How does a binder hold a surface that is charged, greasy and tight all at once? The target here is a bacterial DUF2071 domain-containing protein. The site lies mostly on its strands, where arginines such as R151, R162 and R176 stand near acidic E232. Between them lie small residues (A178, G179, A180, A234) and the greasier W153 and I235. A binder needs charges that answer the arginines, greasy side chains that fit shallow ground, and loops that come close enough for backbone hydrogen bonds.

The binder is a nanobody, and both chains are numbered sequentially from their first residue. Everything below, structure and outcome alike, is a computer model's estimate of how well the two surfaces fit; nothing has been measured.

Target sequence: MFETPPVWGRFSFVGLAAGMIGSALYTCPMTHRPFPAPTSPWVLQMRWLDLCFMHWPVEPEAIARHLPAGMQLDTWEGRAYLGVVPFRMEGIRPRATFDVPGVSAFPEINLRTYVTAGGVPGVWFFSLDAAQRLAVRAARLAFHLPYFDARMWTQAQGELIRYASQRTHAGAAPARFAGAYQPSGPVFYAQPGSLEDWLTARYALYSADRHGTIFRGHIDHAPWPLQRARAEVAINTMSEQIGVPLMGEPHLLYAHRLDVRAWLIERV

Starting nanobody, the first parent: DVQLVESGGGLVQPGGSLRLSCAASESIAGVKAMAWYRQGPGEQRELVAVILRGGTTIYADSVKGRFTISRDNAKNMVYLLMSNLRPEDTAVYYCNRKDKPPWGQGTQVTVSS

Modelled complex:
Amino acid sequence: MFETPPVWGRFSFVGLAAGMIGSALYTCPMTHRPFPAPTSPWVLQMRWLDLCFMHWPVEPEAIARHLPAGMQLDTWEGRAYLGVVPFRMEGIRPRATFDVPGVSAFPEINLRTYVTAGGVPGVWFFSLDAAQRLAVRAARLAFHLPYFDARMWTQAQGELIRYASQRTHAGAAPARFAGAYQPSGPVFYAQPGSLEDWLTARYALYSADRHGTIFRGHIDHAPWPLQRARAEVAINTMSEQIGVPLMGEPHLLYAHRLDVRAWLIERV
Amino acid sequence: DVQLVESGGGLVQPGGSLRLSCAASESIAGVKAMAWYRQGPGEQRELVAVILRGGTTIYADSVKGRFTISRDNAKNMVYLLMSNLRPEDTAVYYCNRKDKPPWGQGTQVTVSS
Repeated sequence: MFETPPVWGRFSFVGLAAGMIGSALYTCPMTHRPFPAPTSPWVLQMRWLDLCFMHWPVEPEAIARHLPAGMQLDTWEGRAYLGVVPFRMEGIRPRATFDVPGVSAFPEINLRTYVTAGGVPGVWFFSLDAAQRLAVRAARLAFHLPYFDARMWTQAQGELIRYASQRTHAGAAPARFAGAYQPSGPVFYAQPGSLEDWLTARYALYSADRHGTIFRGHIDHAPWPLQRARAEVAINTMSEQIGVPLMGEPHLLYAHRLDVRAWLIERV
Repeated sequence: DVQLVESGGGLVQPGGSLRLSCAASESIAGVKAMAWYRQGPGEQRELVAVILRGGTTIYADSVKGRFTISRDNAKNMVYLLMSNLRPEDTAVYYCNRKDKPPWGQGTQVTVSS
């Protein structure tokens, strides 16, 4: 069904400029999202690079007890999914500003699951570890996201990405990751209703404050240019912070680059 | 569980070299990864180097270009070749496979001017 996502993707960034001159103005639907993007202006832009989705199916009960009231855990064929997602952030900056060297680019690894609130599916983060201290504080303050300081190192050698992380945030539970991953096939776009689509086509990020108030931050991006991946994970203690063992081999997907915009959070 | 015994530490001047050894009591050929860690006085244990079963290596930025991890599956040995040593490399060095107990005694490396 999505045989032509490249045309769709071009319309979302590059193709919009070209398509607005040509016939795309008459026939270009903006249907990659399950809900319309907010009408308010977006406030933050960024790129996500060399991203690996590593997902394990888990018992829903093991996840649901960690969610605040008002969050509905999403399941696929009776199982919840826990994701460990290493990547590099690049060019993160407020709308109408420029990159700041040393601040706008850093590695990040997150632990996440998938939820719905008010009928809007999205991502619930248990933690986001990042190598830029200002980004950690800004995200905690402005988005109520559970960011933690970490010492992180990444290296590309051809398509192979070597990735390591050790949490350094004072007072936080420890968390470490070390592994290597790479794409292992051509770019494809997830079919609607597939597991890949369910895992990746998320356009809302959820968080809560200390009082349990739920917030939603909308994001927008083109459909994911996914690739199959292979990985060797040497150390992974990320899920130990919520007491959930990861069993078996993960489901693996990779994306080289995704351009993302984000809106201010709203109360749900 | 595999028992791991570290050796090869010692006192060395800045700029010097040492080779640490980690002897495993059982075969390590099937182990997905082996790693070296270090712990300085009053500090948390930190990851230094990892070698995957396929031979891929991963290094902390603080040691990249100076340290080399290797493994010899036939001898059940893991090595850490340390060169251009600095005072901040002073620590007890441990090998481990999963960042989990049991930990060995470690081997002390002291780099003093």

In the parent, K32 in the binder's first loop forms a salt bridge with the target's E249. What should follow from a K to R change at position 32? The variant is predicted to be tolerated, with no real difference from the parent, which stays in place. R32 keeps the salt bridge with E249, probably because both side chains carry a positive charge.

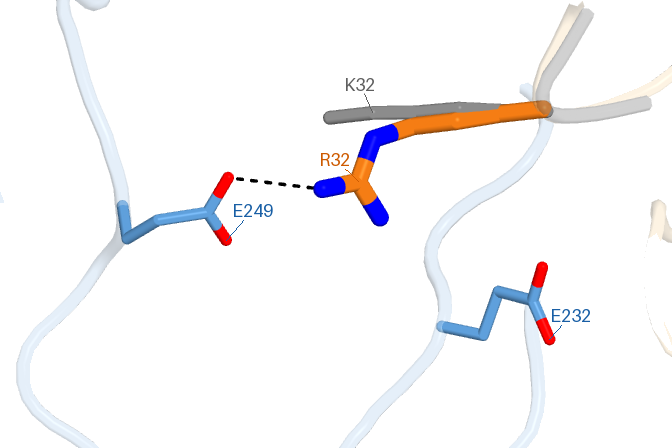
K to R at position 32, with the old side chain gray, the new one orange and target residues E232 and E249 blue. Each close-up shows one of several predicted models, with close polar atoms joined by dashes; a bond that most other predictions lack is treated as absent in the text.

R97 opens the third loop and only grazes the target's A234. Does it matter if R becomes H at position 97? This too is predicted to be tolerated, and the parent does not change. H97 has no lasting contact with the target, while the binder's D99 gains packing against I235. The likely reason is simple: a side chain that contributes little leaves little to lose.

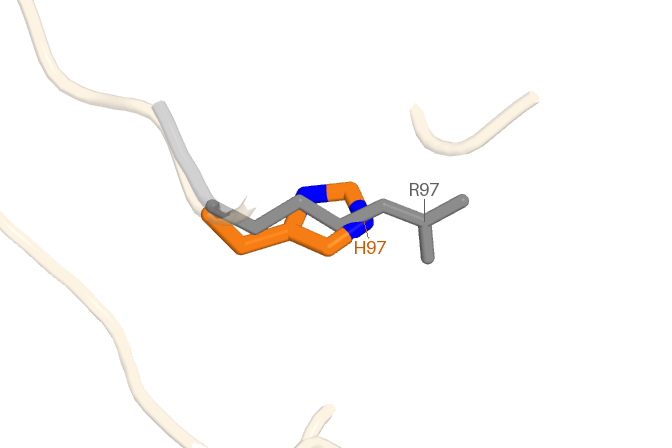
R to H at position 97, where no target residue is close enough to be drawn.

I58, in the second loop, packs against the target's R162 and G179. Can a smaller, more polar side chain do the same work, as in I to T at position 58? The prediction is strongly damaging, so I58 stays. The model finds no reliable placement for T58, so its contacts can't be read. Threonine probably offers too little greasy surface to replace isoleucine here.

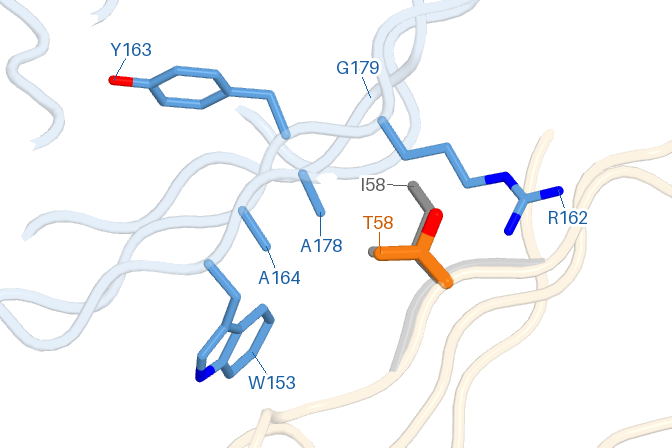
I to T at position 58, laid onto the earlier design's pose, with target residues W153, R162, Y163, A164, A178 and G179.

G54, also in the second loop, lies lightly against E232. Would a side chain here, through G to L at position 54, add useful grip? The variant is predicted to be damaging, and the parent keeps its glycine. L54 can't be placed with confidence, so the contacts don't explain the result. One plausible reading is that leucine's bulk is hard to fit where glycine had none.

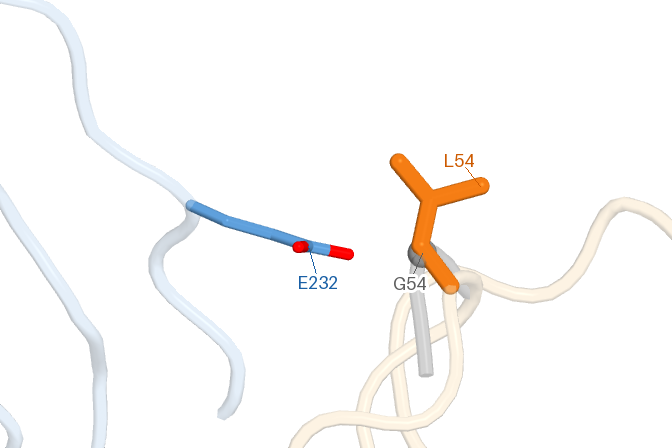
G to L at position 54, with target residue E232.

K98, in the third loop, has no lasting contact with the target. What does removing its whole side chain do, with K to G at position 98? This change is predicted to be advantageous, and the variant becomes the new parent. G98 now lightly touches A234 and I235, and I58 gains packing on A178, although K100 loses its salt bridge with E240. Perhaps a long charged chain suits this small, greasy patch poorly.

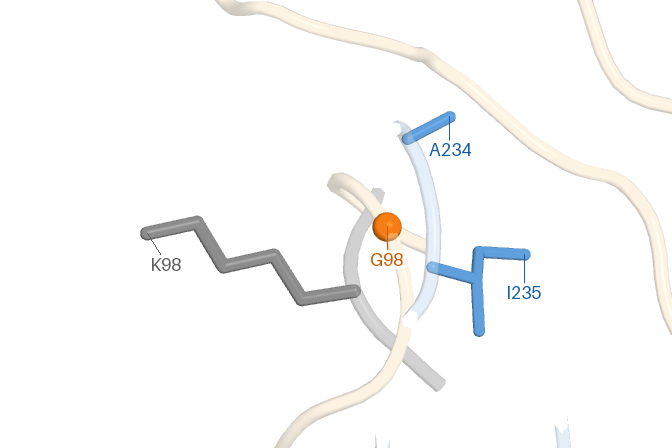
K to G at position 98, with target residues A234 and I235.

Two changes now arrive together in the second loop: L to F at position 52 and T to V at position 57. L52 packs on E232 and A234, while T57 only brushes R162. Does the pair help? It is predicted to be advantageous, and both changes are carried forward. F52 keeps the old contacts and adds A178 and G179; V57 still only brushes R162. Elsewhere, K32 loses its salt bridge with E249, and I58 trades A178 and G179 for A164. The broader aromatic surface may help, but the pair is never separated, so neither change can claim the credit.

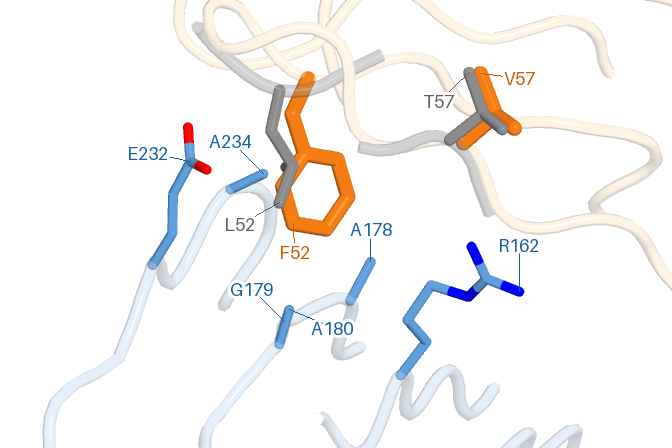
L to F at position 52 and T to V at position 57, with target residues R162, A178, G179, A180, E232 and A234.

F52 now packs on A178, G179, E232 and A234. If an aromatic ring fits there, does a larger one fit too, with F to W at position 52? The prediction is strongly damaging, and F52 remains. Yet W52 touches the same four residues. The changes are in its neighbors: Y37 leaves R176, the backbone of R45 loses its hydrogen bond to Q166, and I58 swaps A164 for Y163, while L47 gains I235 and D99 gains T237. Tryptophan's extra size may push the surroundings out of place, though these contacts don't fully account for so large a drop.

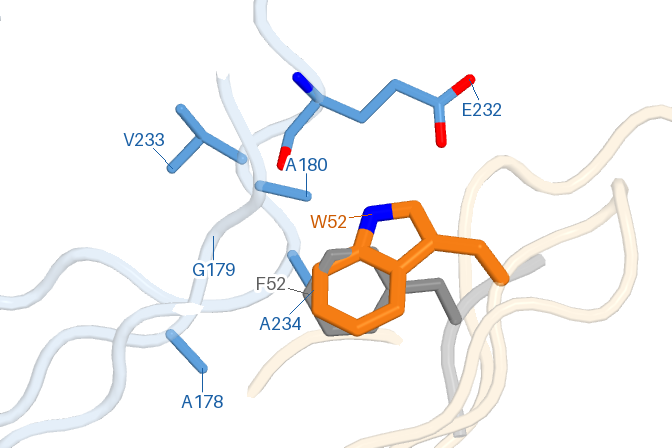
F to W at position 52, with target residues A178, G179, A180, E232, V233 and A234.

A33 packs on the target's A234 and I235, and Y59 just reaches W153. What becomes of the interface with A to E at position 33 together with Y to R at position 59? The pair is predicted to be strongly damaging, so neither change is kept. Neither new side chain has a trustworthy position. A negative charge facing greasy A234 and I235 is a likely problem, but the share due to each change is unknown.

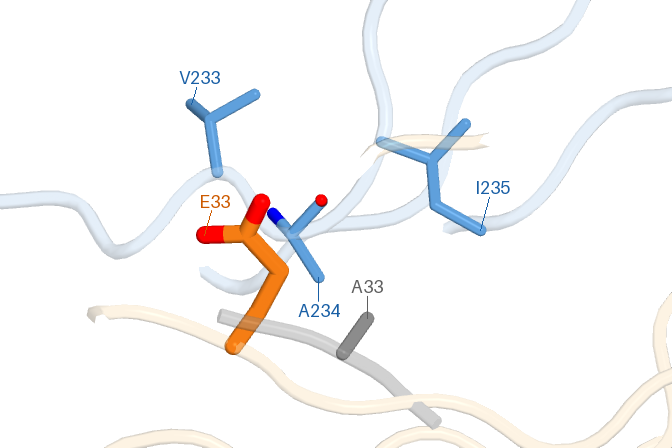
A to E at position 33, with target residues V233, A234 and I235.

D99, in the third loop, packs on the target's R176 and forms a salt bridge with it. Could greasy contact stand in for charge, with D to L at position 99? The variant is predicted to be strongly damaging, and D99 stays. L99 has no dependable pose, but its uncharged side chain cannot form a salt bridge with R176, which is probably much of the trouble.

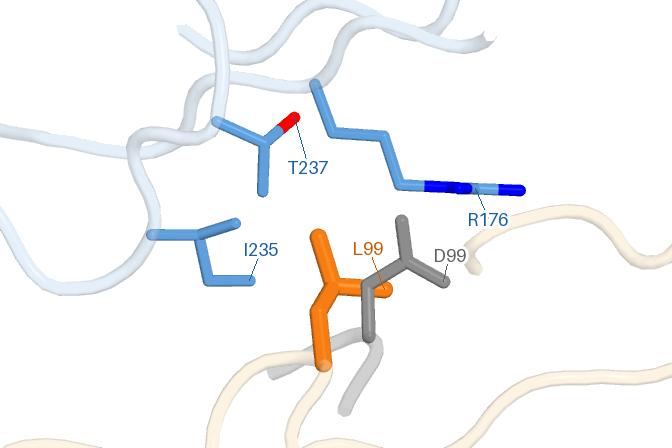
D to L at position 99, with target residues R176, I235 and T237.

Two second-loop positions change next: F to A at 52 and T to N at 56. F52 packs on A178, G179, E232 and A234, and T56 packs on R162. Is it wise to give up the ring while adding a polar side chain nearby? The pair is predicted to be advantageous, and it becomes the parent. A52 keeps only E232. N56 packs on A180 and hydrogen-bonds to E232 through both its backbone and its side chain. K32 reaches the backbone of V233, L47 gains I235, and I58 trades A164 for A178; R45 loses its backbone bond to Q166. Asparagine's polarity suits E232, but the two changes' effects can't be told apart.

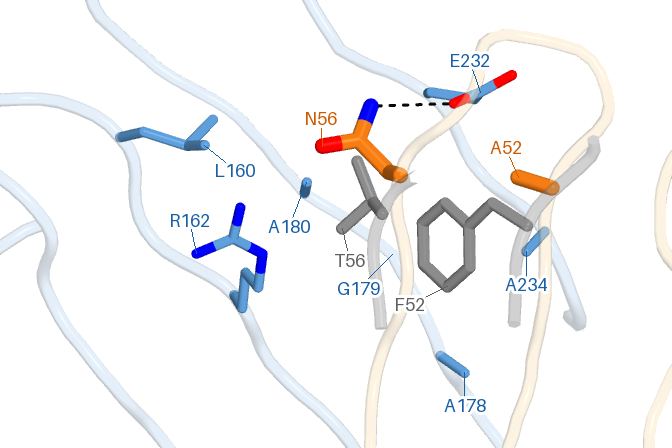
F to A at position 52 and T to N at position 56, with target residues L160, R162, A178, G179, A180, E232 and A234.

The backbone of V57 now hydrogen-bonds to R162. What does V to P at position 57 do to this stretch? It is predicted to be strongly damaging, and the valine stays. P57 only brushes R162 and the hydrogen bond is gone. N56 also loses its packing on A180, though R45 regains its backbone bond to Q166. Proline's rigid ring probably limits the shapes this loop can take.

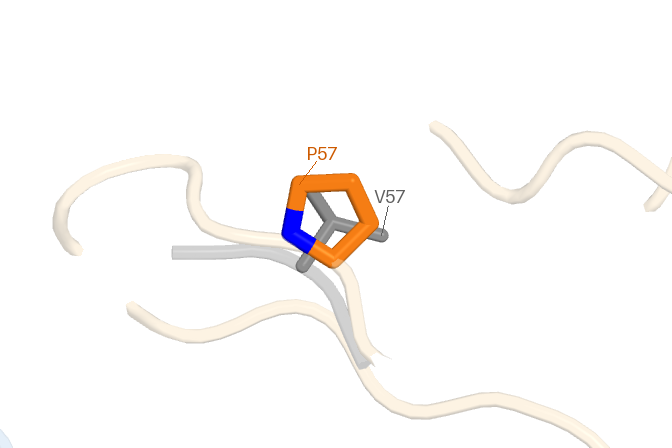
V to P at position 57, where no target residue is close enough to be drawn.

A52 packs only on E232, and K100 has no lasting contact. Does restoring the ring, A to F at position 52, pay off now, alongside K to E at position 100? The pair is predicted to be damaging, and the parent holds. F52 touches more of the target: A178, G179, A180, E232 and A234. But K32 loses the backbone of V233, R45 shifts its backbone bond from R176 to Q166, and L47 swaps I235 for W153, while I58 gains A164. E100 still touches nothing steadily. The larger ring may disturb its neighbors, though the paired change leaves this unsettled.

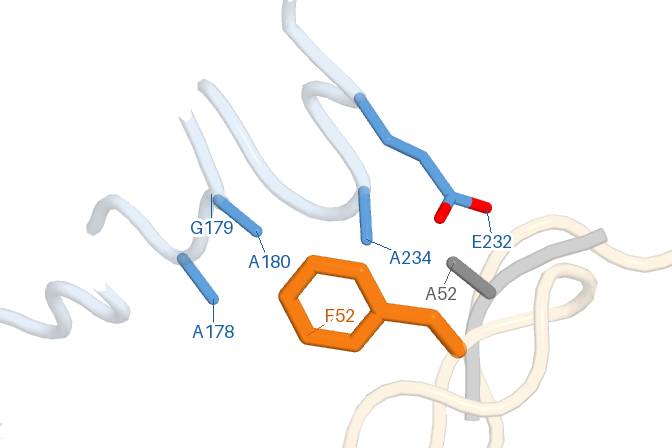
A to F at position 52, with target residues A178, G179, A180, E232 and A234.

D99 packs on R176 and T237 and keeps its salt bridge with R176; G55 lies lightly against E232. Can a polar but neutral side chain serve, with D to Q at position 99 and G to L at position 55? The pair is predicted to be strongly damaging, and neither change is adopted. Neither new residue can be placed reliably. Glutamine has no charge to pair with R176, a likely factor, but L55 may also contribute.

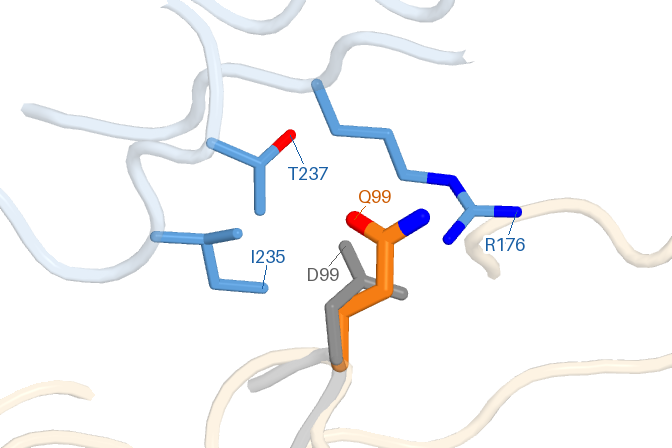
D to Q at position 99, laid onto the earlier design's pose, with target residues R176, I235 and T237.

M34 has no steady contact with the target, while the backbone of V57 bonds to R162. Does proline fare differently at position 57 when M also becomes S at position 34? Again the prediction is strongly damaging, and the parent stands. This time P57 keeps the backbone bond to R162, so losing that bond can't be the whole story. N56 again loses A180, which fits the idea of a stiffened loop, though S34 may play a part.

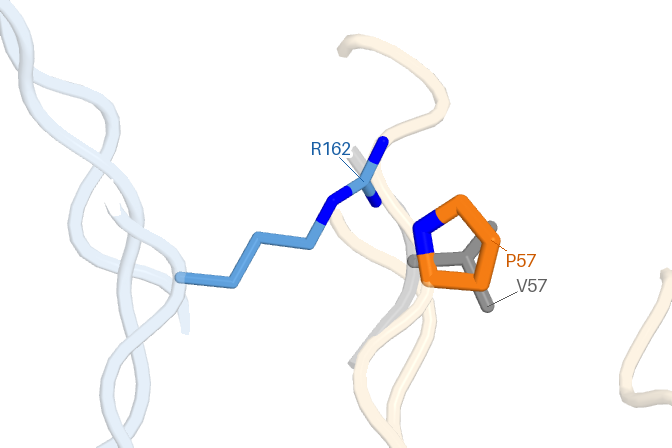
V to P at position 57, with target residue R162.

Which design is the overall best? It is the parent that survives this last comparison, carrying A52, N56, V57 and G98, and it is predicted to be far better than the starting nanobody.

Final sequence: DVQLVESGGGLVQPGGSLRLSCAASESIAGVKAMAWYRQGPGEQRELVAVIARGGNVIYADSVKGRFTISRDNAKNMVYLLMSNLRPEDTAVYYCNRGDKPPWGQGTQVTVSS

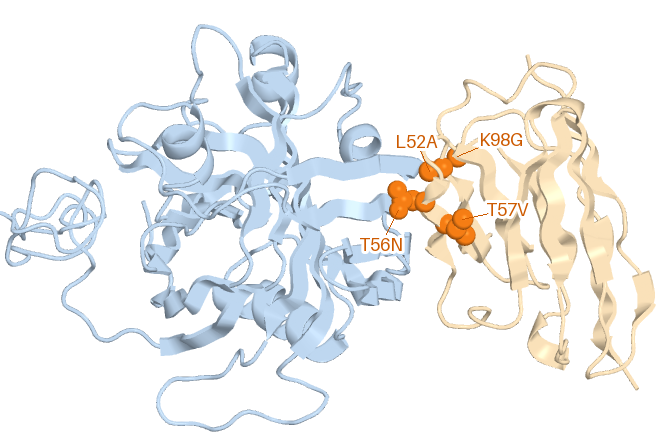
The whole final complex, with the target pale blue, the binder pale orange and the side chains that differ from the start as orange spheres.

What, then, does this target want from a binder? The predictions favor an acid at position 99 to pair with R176; neutral replacements fare badly, though one was tested only in a pair. They favor greasy I58 against R162, A178 and G179, and glycine at 54 and 98. At 56, asparagine can bond to E232, and at 52 a small alanine accompanies it well; phenylalanine also served in an earlier setting, but tryptophan did not. Position 32 accepts either positive side chain. In the framework, E46 pairs with R151 and L47 packs on I235, though neither was varied. What to avoid is proline at 57 and, more tentatively, a negative charge at 33 or bulk at 55.